# Fitting a minibinder to a molybdenum cofactor biosynthesis protein

How can a small protein cover a greasy patch while accommodating the charges around it? That is the problem at this site on a molybdenum cofactor biosynthesis protein from Methanomicrobiales, where mostly helical segments present alanines, leucines and other nonpolar residues among acidic and basic neighbours.

Target sequence, possibly one domain of the protein: MAGTLLVEWRHIGESVDATCERCAATGRTLNEVVAAIRPALSARRIRVRVTETVLPPERIAESNTILFNGIPIEDLLDEVRVEMTPCASCSCITGTDASCRAIVCGGETHEALPADLILKAALRALEP

Starting binder, a helical design of 81 residues: GKKRRRFAQEFFKKTRLFDLLDLVYAEAVSEEYIRREYRRERRRLERILKKIKSKSDRRFLEGLFEGYMDVVEEQYEELKQ

Computed backbone of the complex, before any changes:
Amino acid sequence: MAGTLLVEWRHIGESVDATCERCAATGRTLNEVVAAIRPALSARRIRVRVTETVLPPERIAESNTILFNGIPIEDLLDEVRVEMTPCASCSCITGTDASCRAIVCGGETHEALPADLILKAALRALEP
Amino acid sequence: GKKRRRFAQEFFKKTRLFDLLDLVYAEAVSEEYIRREYRRERRRLERILKKIKSKSDRRFLEGLFEGYMDVVEEQYEELKQ
């Protein structure tokens, strides 16, 4: 019985405006998905809480991560895996050549997490 | 941006998504009922999409609809056997 959907967004950088391009896009998309569904979830007495976890640059391998009730998005979706891909904007933040998380689904690589996968994972996290 | 948030909220304000999922979990719906709900929600979506000029904003809302119906269909098939 889910009374709360806890959403954690993990990223390097101080904020959506001071992070790498893929993390910024993921964060913006996440906020818009949450805003879109919050009224419907509230009508069902489900609160949505979004938190940001700011990571130091040395933990970039965990950046661009969304968890729903503690479960990573890739564990809520079928046939999805995580891949590390080169990230120039991440390298500017870390000061070194860097790779960051991307999601591979259906043979397609998503560096910024798309709205449909975010919504699908949120619904899967609310599964009875 | 901000306009796509308002359009998405317009769609989801009256959505039957969570009621449909409840019925799927309760095994209280047929494939025909799901198809009818799909068509109903799709028509509502199309009316909202006509107000949206930006291709990326249209894709955002389409993506939300696709994700929602993917879950409905997957759960129906899983519970069916």

Every structure and binding effect described here is computed, not measured. Each variant makes one change to the working design, the best so far, and is compared with it.

## Helix 4 and the target's charged side chains

What happens when G67D puts an acid midway along the binder's helix 4?

Result: The variant underperforms badly in silico. Gly67 only grazes the target's Asp116 and Lys120, and with aspartate no reliable binding pose emerges. The spot may lack room for a side chain, or may not tolerate another negative charge near Asp116.

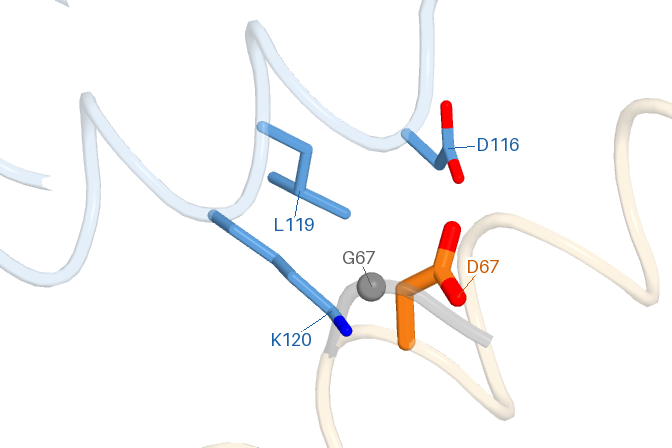
G67D beside target Asp116, Leu119 and Lys120, with the old side chain gray, the new one orange and target residues blue. In every panel, a dashed line is a polar contact in that particular model; the description keeps to bonds found in a majority of the models.

One turn along, how does D70F fare, trading an acid for a ring?

Result: It underperforms by a wide margin in silico. Both side chains rest against target Lys120, but the binder's Glu74 loses its salt bridge to that lysine. Phenylalanine cannot offset a positive charge, which may contribute.

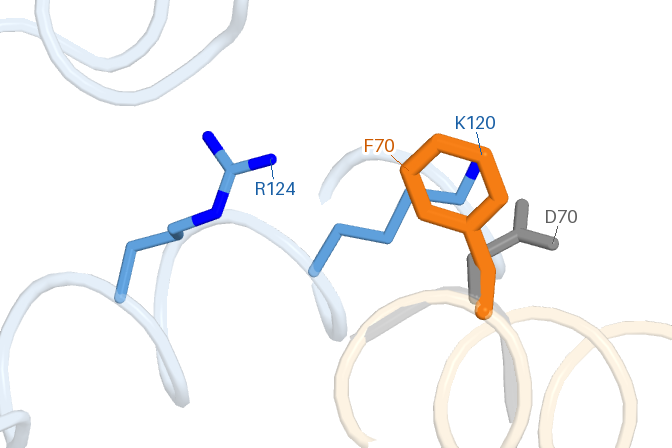
D70F with target Lys120 and Arg124.

What does E74Q do by neutralizing the next acid on helix 4?

Result: The two designs are level in silico. Glu74 forms salt bridges with target Lys120 and Arg124 but lies near target Asp78. Glutamine merely brushes Asp78 and Arg124, so lost attraction and relieved repulsion may cancel.

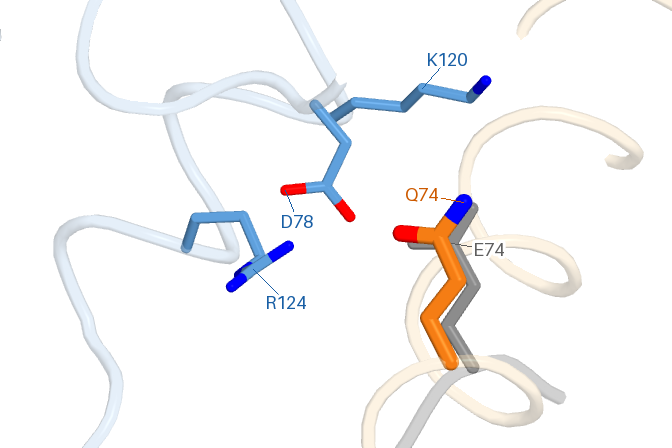
E74Q with target Asp78, Lys120 and Arg124.

And if E74D keeps the charge but shortens the side chain?

Result: Again, little changes in silico. Aspartate keeps the bridge to target Arg124, loses the one to Lys120 and remains near Asp78. That Lys120 bridge seems dispensable, so its loss alone is unlikely to explain D70F.

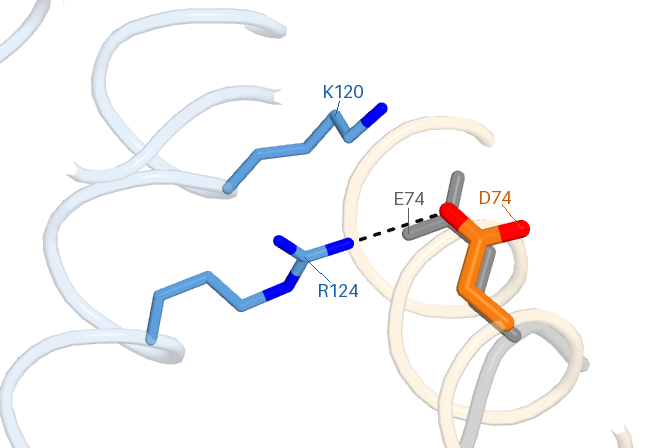
E74D with target Lys120 and Arg124.

## Across the helical face and its edges

How does Y25F, which removes a hydroxyl from helix 2, affect the design?

Result: The variant underperforms in silico. Both rings lie against Glu127 and Pro128 at the target's C-terminus, so the contacts do not explain the difference.

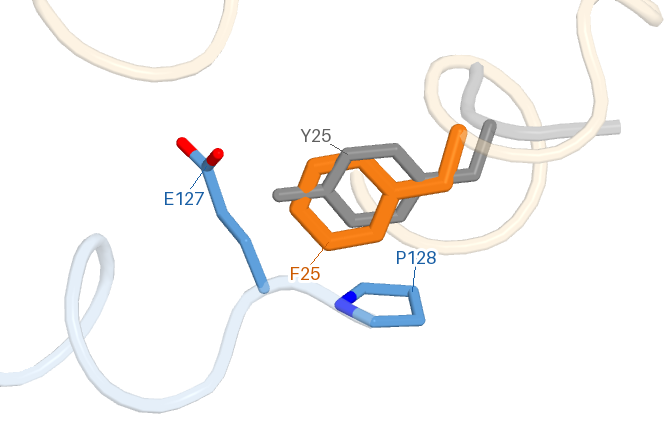
Y25F with target Glu127 and Pro128.

What follows when F60L replaces a helix 4 ring with a branched chain?

Result: In silico, it severely underperforms. Phe60 spans target Glu32, Val33 and Ala115, whereas leucine reaches only Glu32. It probably leaves a nonpolar patch uncovered.

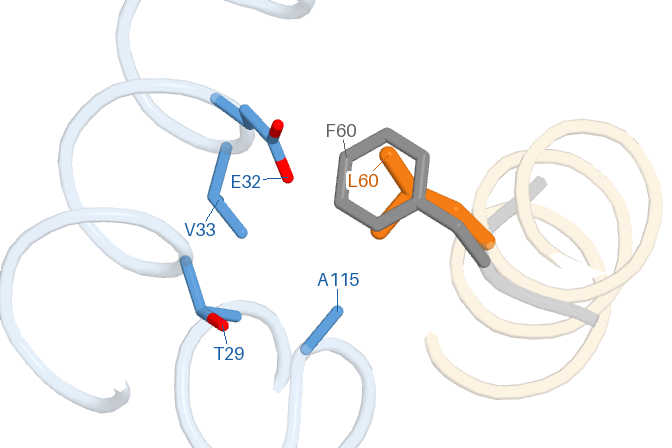
F60L with target Thr29, Glu32, Val33 and Ala115.

What about adding bulk to helix 4 with V71W?

Result: This variant also underperforms heavily in silico. Val71 nestles against target Lys120 and Leu123, while tryptophan contacts Leu123, Arg124 and Glu127. The binder's Phe12 loses target Ile37 and its Asp70 loses Lys120, suggesting that the large ring unseats the binder.

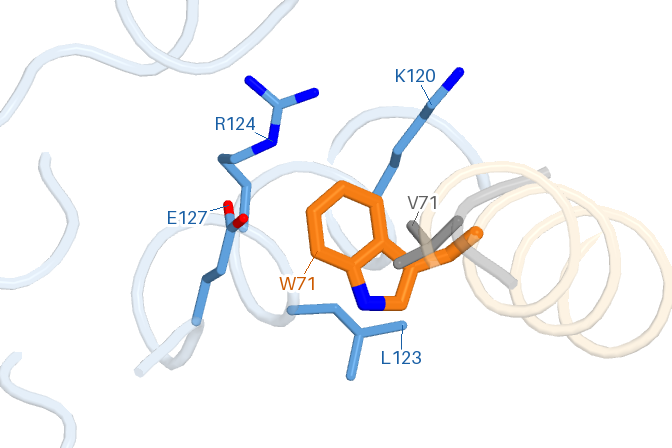
V71W with target Lys120, Leu123, Arg124 and Glu127.

On helix 1, what comes of exchanging one base for another with R5K?

Result: It matches the working design in silico. Arg5 leans on target Ala35, which lysine scarcely reaches. This contact apparently contributes little.

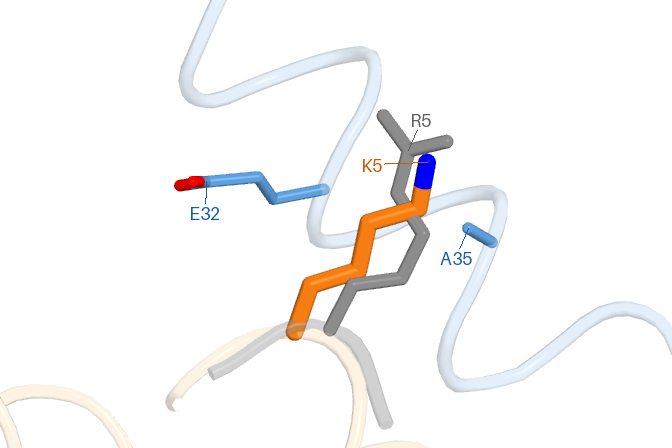
R5K with target Glu32 and Ala35.

How does L64S fare, placing a small polar residue in helix 4?

Result: It underperforms drastically in silico. Leu64 covers target Val33, Ala115 and Leu119, and the serine variant finds no dependable pose. Serine likely leaves a gap where nonpolar surfaces need to meet.

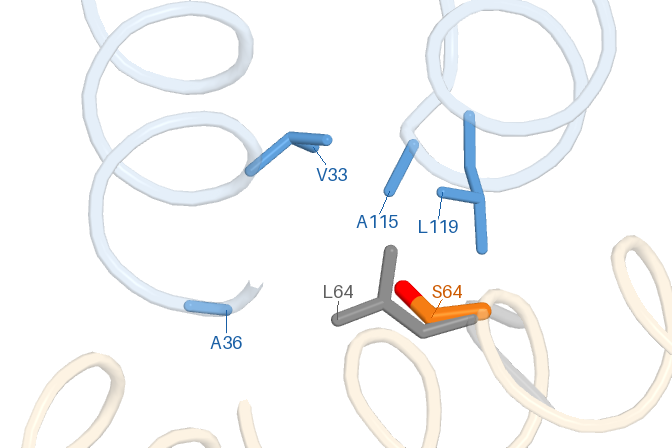
L64S laid onto the earlier design's pose, with target Val33, Ala36, Ala115 and Leu119.

What if D22L makes the opposite trade, polar for nonpolar, on helix 2?

Result: The variant strongly underperforms in silico. Asp22 forms a salt bridge with target Arg44, while leucine makes no lasting contact with the target. The arginine appears to need this partner, even though the binder's Asp19 also pairs with it.

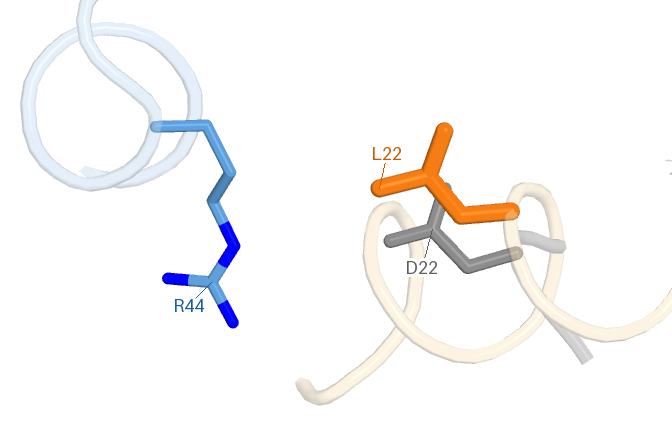
D22L with target Arg44.

Does L17F, enlarging another helix 2 residue, make a difference?

Result: The comparison is a tie in silico. Neither side chain steadily touches the target, which may be why. Elsewhere, the binder's Arg5 replaces its Arg4 as the salt-bridge partner of target Glu32, and its Leu64 slips off Ala115.

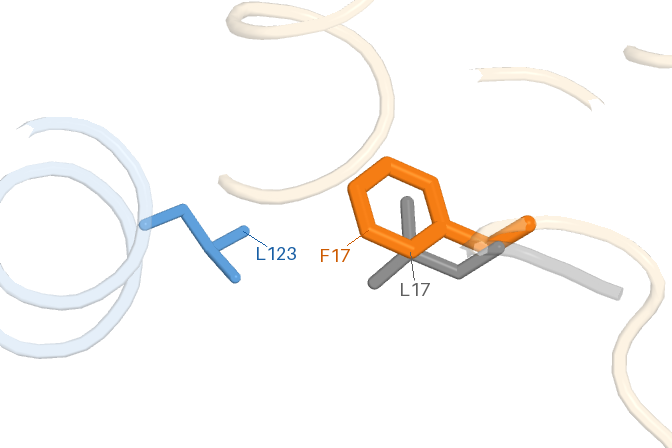
L17F with target Leu123.

## The target's C-terminus and the nonpolar centre

What happens when Y25L takes the ring off this helix 2 position?

Result: It underperforms in silico. Where tyrosine covers target Glu127 and Pro128, leucine only skims Pro128. The binder's Gln75 picks up a contact with Glu127, but that apparently does not replace a broad ring.

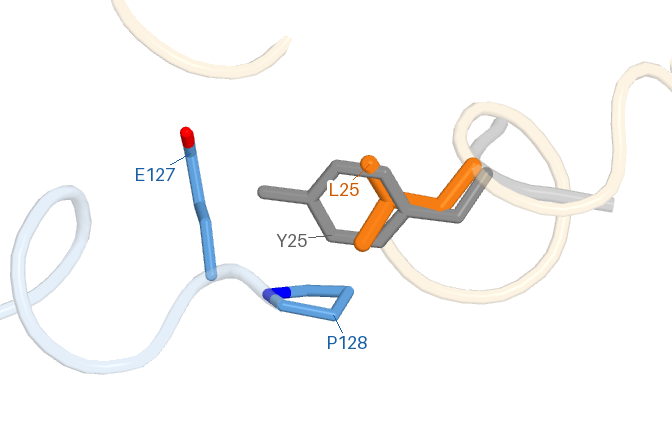
Y25L with target Glu127 and Pro128.

And when Y25W enlarges the ring instead?

Result: The variant outperforms in silico and becomes the working design. Tryptophan keeps target Glu127 and Pro128 and adds Leu126. The binder's Leu21 now reaches target Leu123, and its Glu78 pairs with Arg124. Since phenylalanine and leucine both trail tyrosine, this edge may prefer a large ring carrying a polar group.

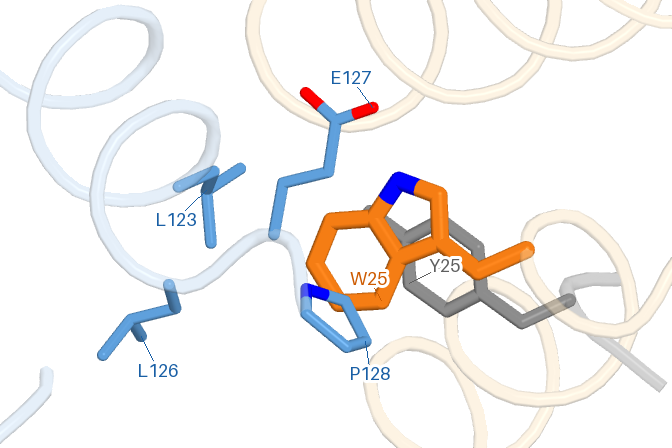
Y25W with target Leu123, Leu126, Glu127 and Pro128.

With Trp25 in place, how does F60I fare on helix 4?

Result: It underperforms sharply in silico. Isoleucine loses phenylalanine's contact with target Val33 and hardly meets Glu32 or Ala115. The binder's Gln9, Phe12 and Phe18 also lose packing contacts, and new hydrogen bonds to target Arg44 and Glu127 do not compensate. Like leucine, isoleucine may be too short.

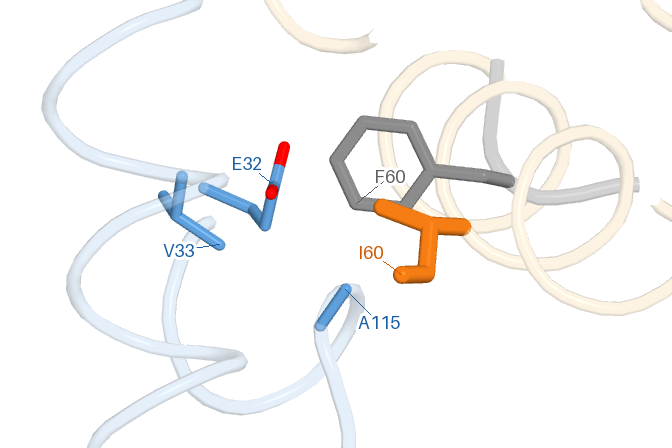
F60I with target Glu32, Val33 and Ala115.

What does F18M do, putting a flexible chain on helix 2?

Result: It holds even in silico, and Phe18 stays. The ring contacts target Ala40, Leu41, Arg44 and Leu123. Methionine keeps Leu41 and Arg44 and adds a backbone hydrogen bond with Arg44, which may offset the reduced packing.

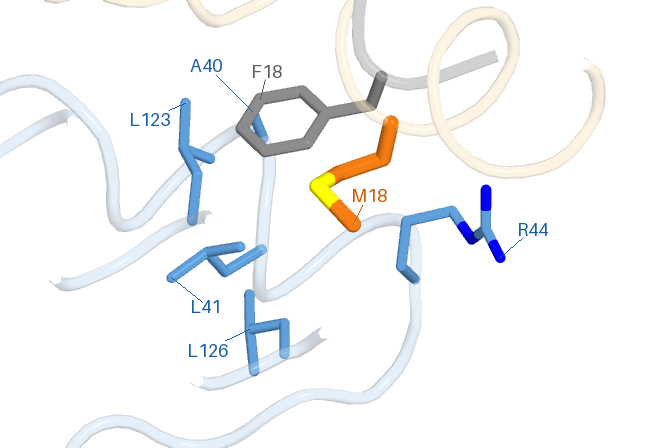
F18M with target Ala40, Leu41, Arg44, Leu123 and Leu126.

How does a charge reversal, E78R, play out near the end of helix 4?

Result: In silico it outperforms the working design, so the change is kept. The binder's Glu78 pairs with target Arg124 but sits near the target's own Asp78. Arginine bridges to target Glu127 instead, plausibly retaining an attraction while shedding a repulsion. The binder's Phe18 and Tyr68 also gain contacts with target Ile37 and Leu119, respectively, while its Ala8 loses Ala36.

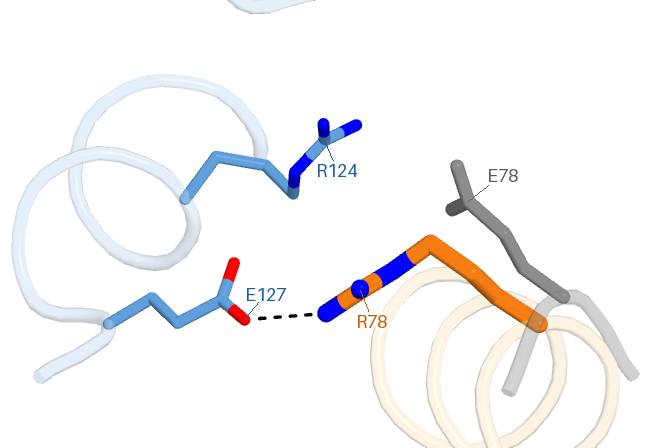
E78R with target Arg124 and Glu127.

## Along helix 4

What is the effect of Y68F, which removes a hydroxyl from this helix?

Result: This variant outperforms in silico, and Phe68 joins Trp25 and Arg78 in the working design. Both rings sit on target Leu119 and Leu123, so the local contacts offer no explanation, although a hydroxyl may be costly to bury among leucines. Farther away, the salt bridge to target Glu32 passes from the binder's Arg4 to Arg5.

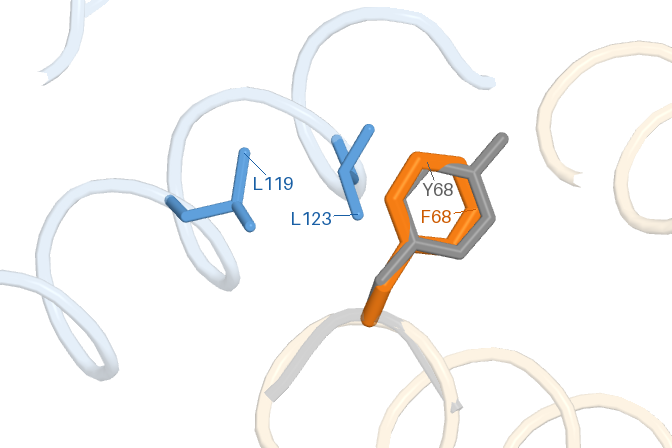
Y68F with target Leu119 and Leu123.

How does an unbranched chain do in the same helix, with F60M?

Result: It draws level in silico, and Phe60 remains. Methionine loses target Val33 but still presses against Glu32 and Ala115. Both leucine and isoleucine lose firm contact with Ala115, so reach may matter more here than aromaticity.

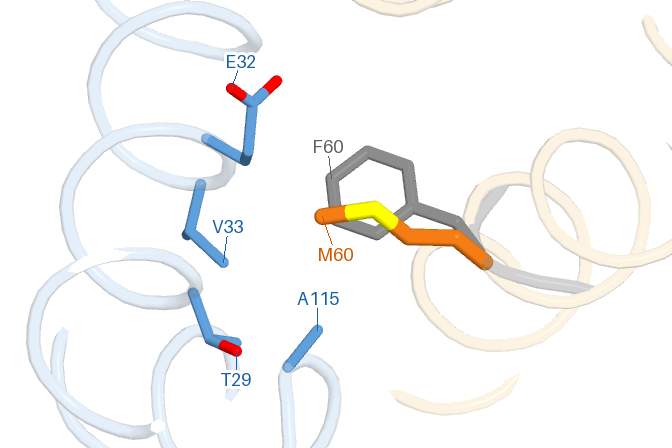
F60M with target Thr29, Glu32, Val33 and Ala115.

What does E74Q do now that the binder has Arg78 one turn away?

Result: There is no appreciable change in silico, so Glu74 stays. Glutamine gives up the bridge to target Lys120 and only grazes Asp78, again possibly a balanced trade. On helix 1, the bridge to target Glu32 returns to Arg4, and Ala8 loses its contact with Ala36.

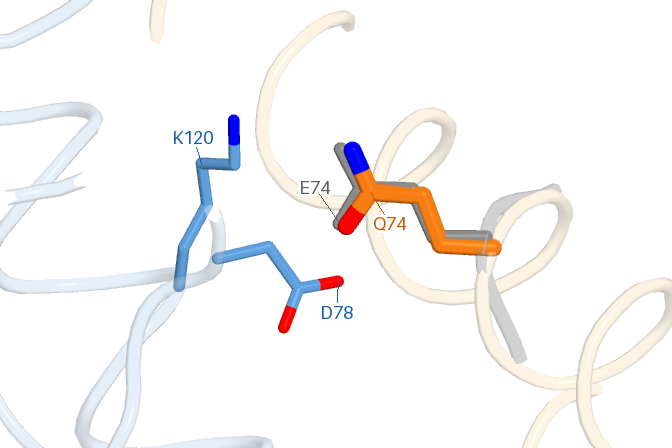
E74Q with target Asp78 and Lys120.

## What the target wants

The best design carries Y25W, E78R and Y68F. It far outperforms the starting binder in silico, with a confidently predicted interface.

Final sequence: GKKRRRFAQEFFKKTRLFDLLDLVWAEAVSEEYIRREYRRERRRLERILKKIKSKSDRRFLEGLFEGFMDVVEEQYERLKQ

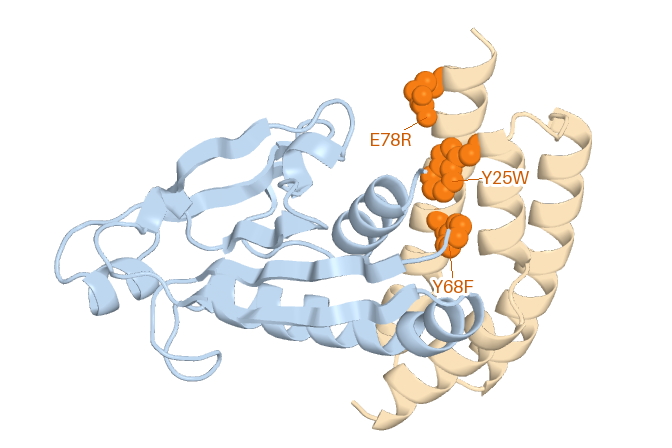
The final complex, with the target pale blue, the binder pale orange and side chains that differ from the start as orange spheres.

The predictions favor a closely fitted nonpolar centre. On the binder, that means phenylalanine or methionine at 60 to reach target Glu32 and Ala115, leucine at 64 and phenylalanine at 68 over Leu119, and a compact valine at 71 against Leu123. Position 18 accepts phenylalanine or methionine against target Leu41 and Arg44.

At the edges, they favor tryptophan at binder position 25 over the target's C-terminus, aspartates at 22 and 70 facing target Arg44 and Lys120, and arginine at 78 facing Glu127. Binder positions 5, 17 and 74 tolerate the conservative changes tried.

The changes to avoid, by these predictions, are an acid in place of Gly67, short branched chains at 60, a small polar residue at 64, a bulky ring at 71, smaller side chains at 25, and nonpolar replacements for the acids at 22 and 70.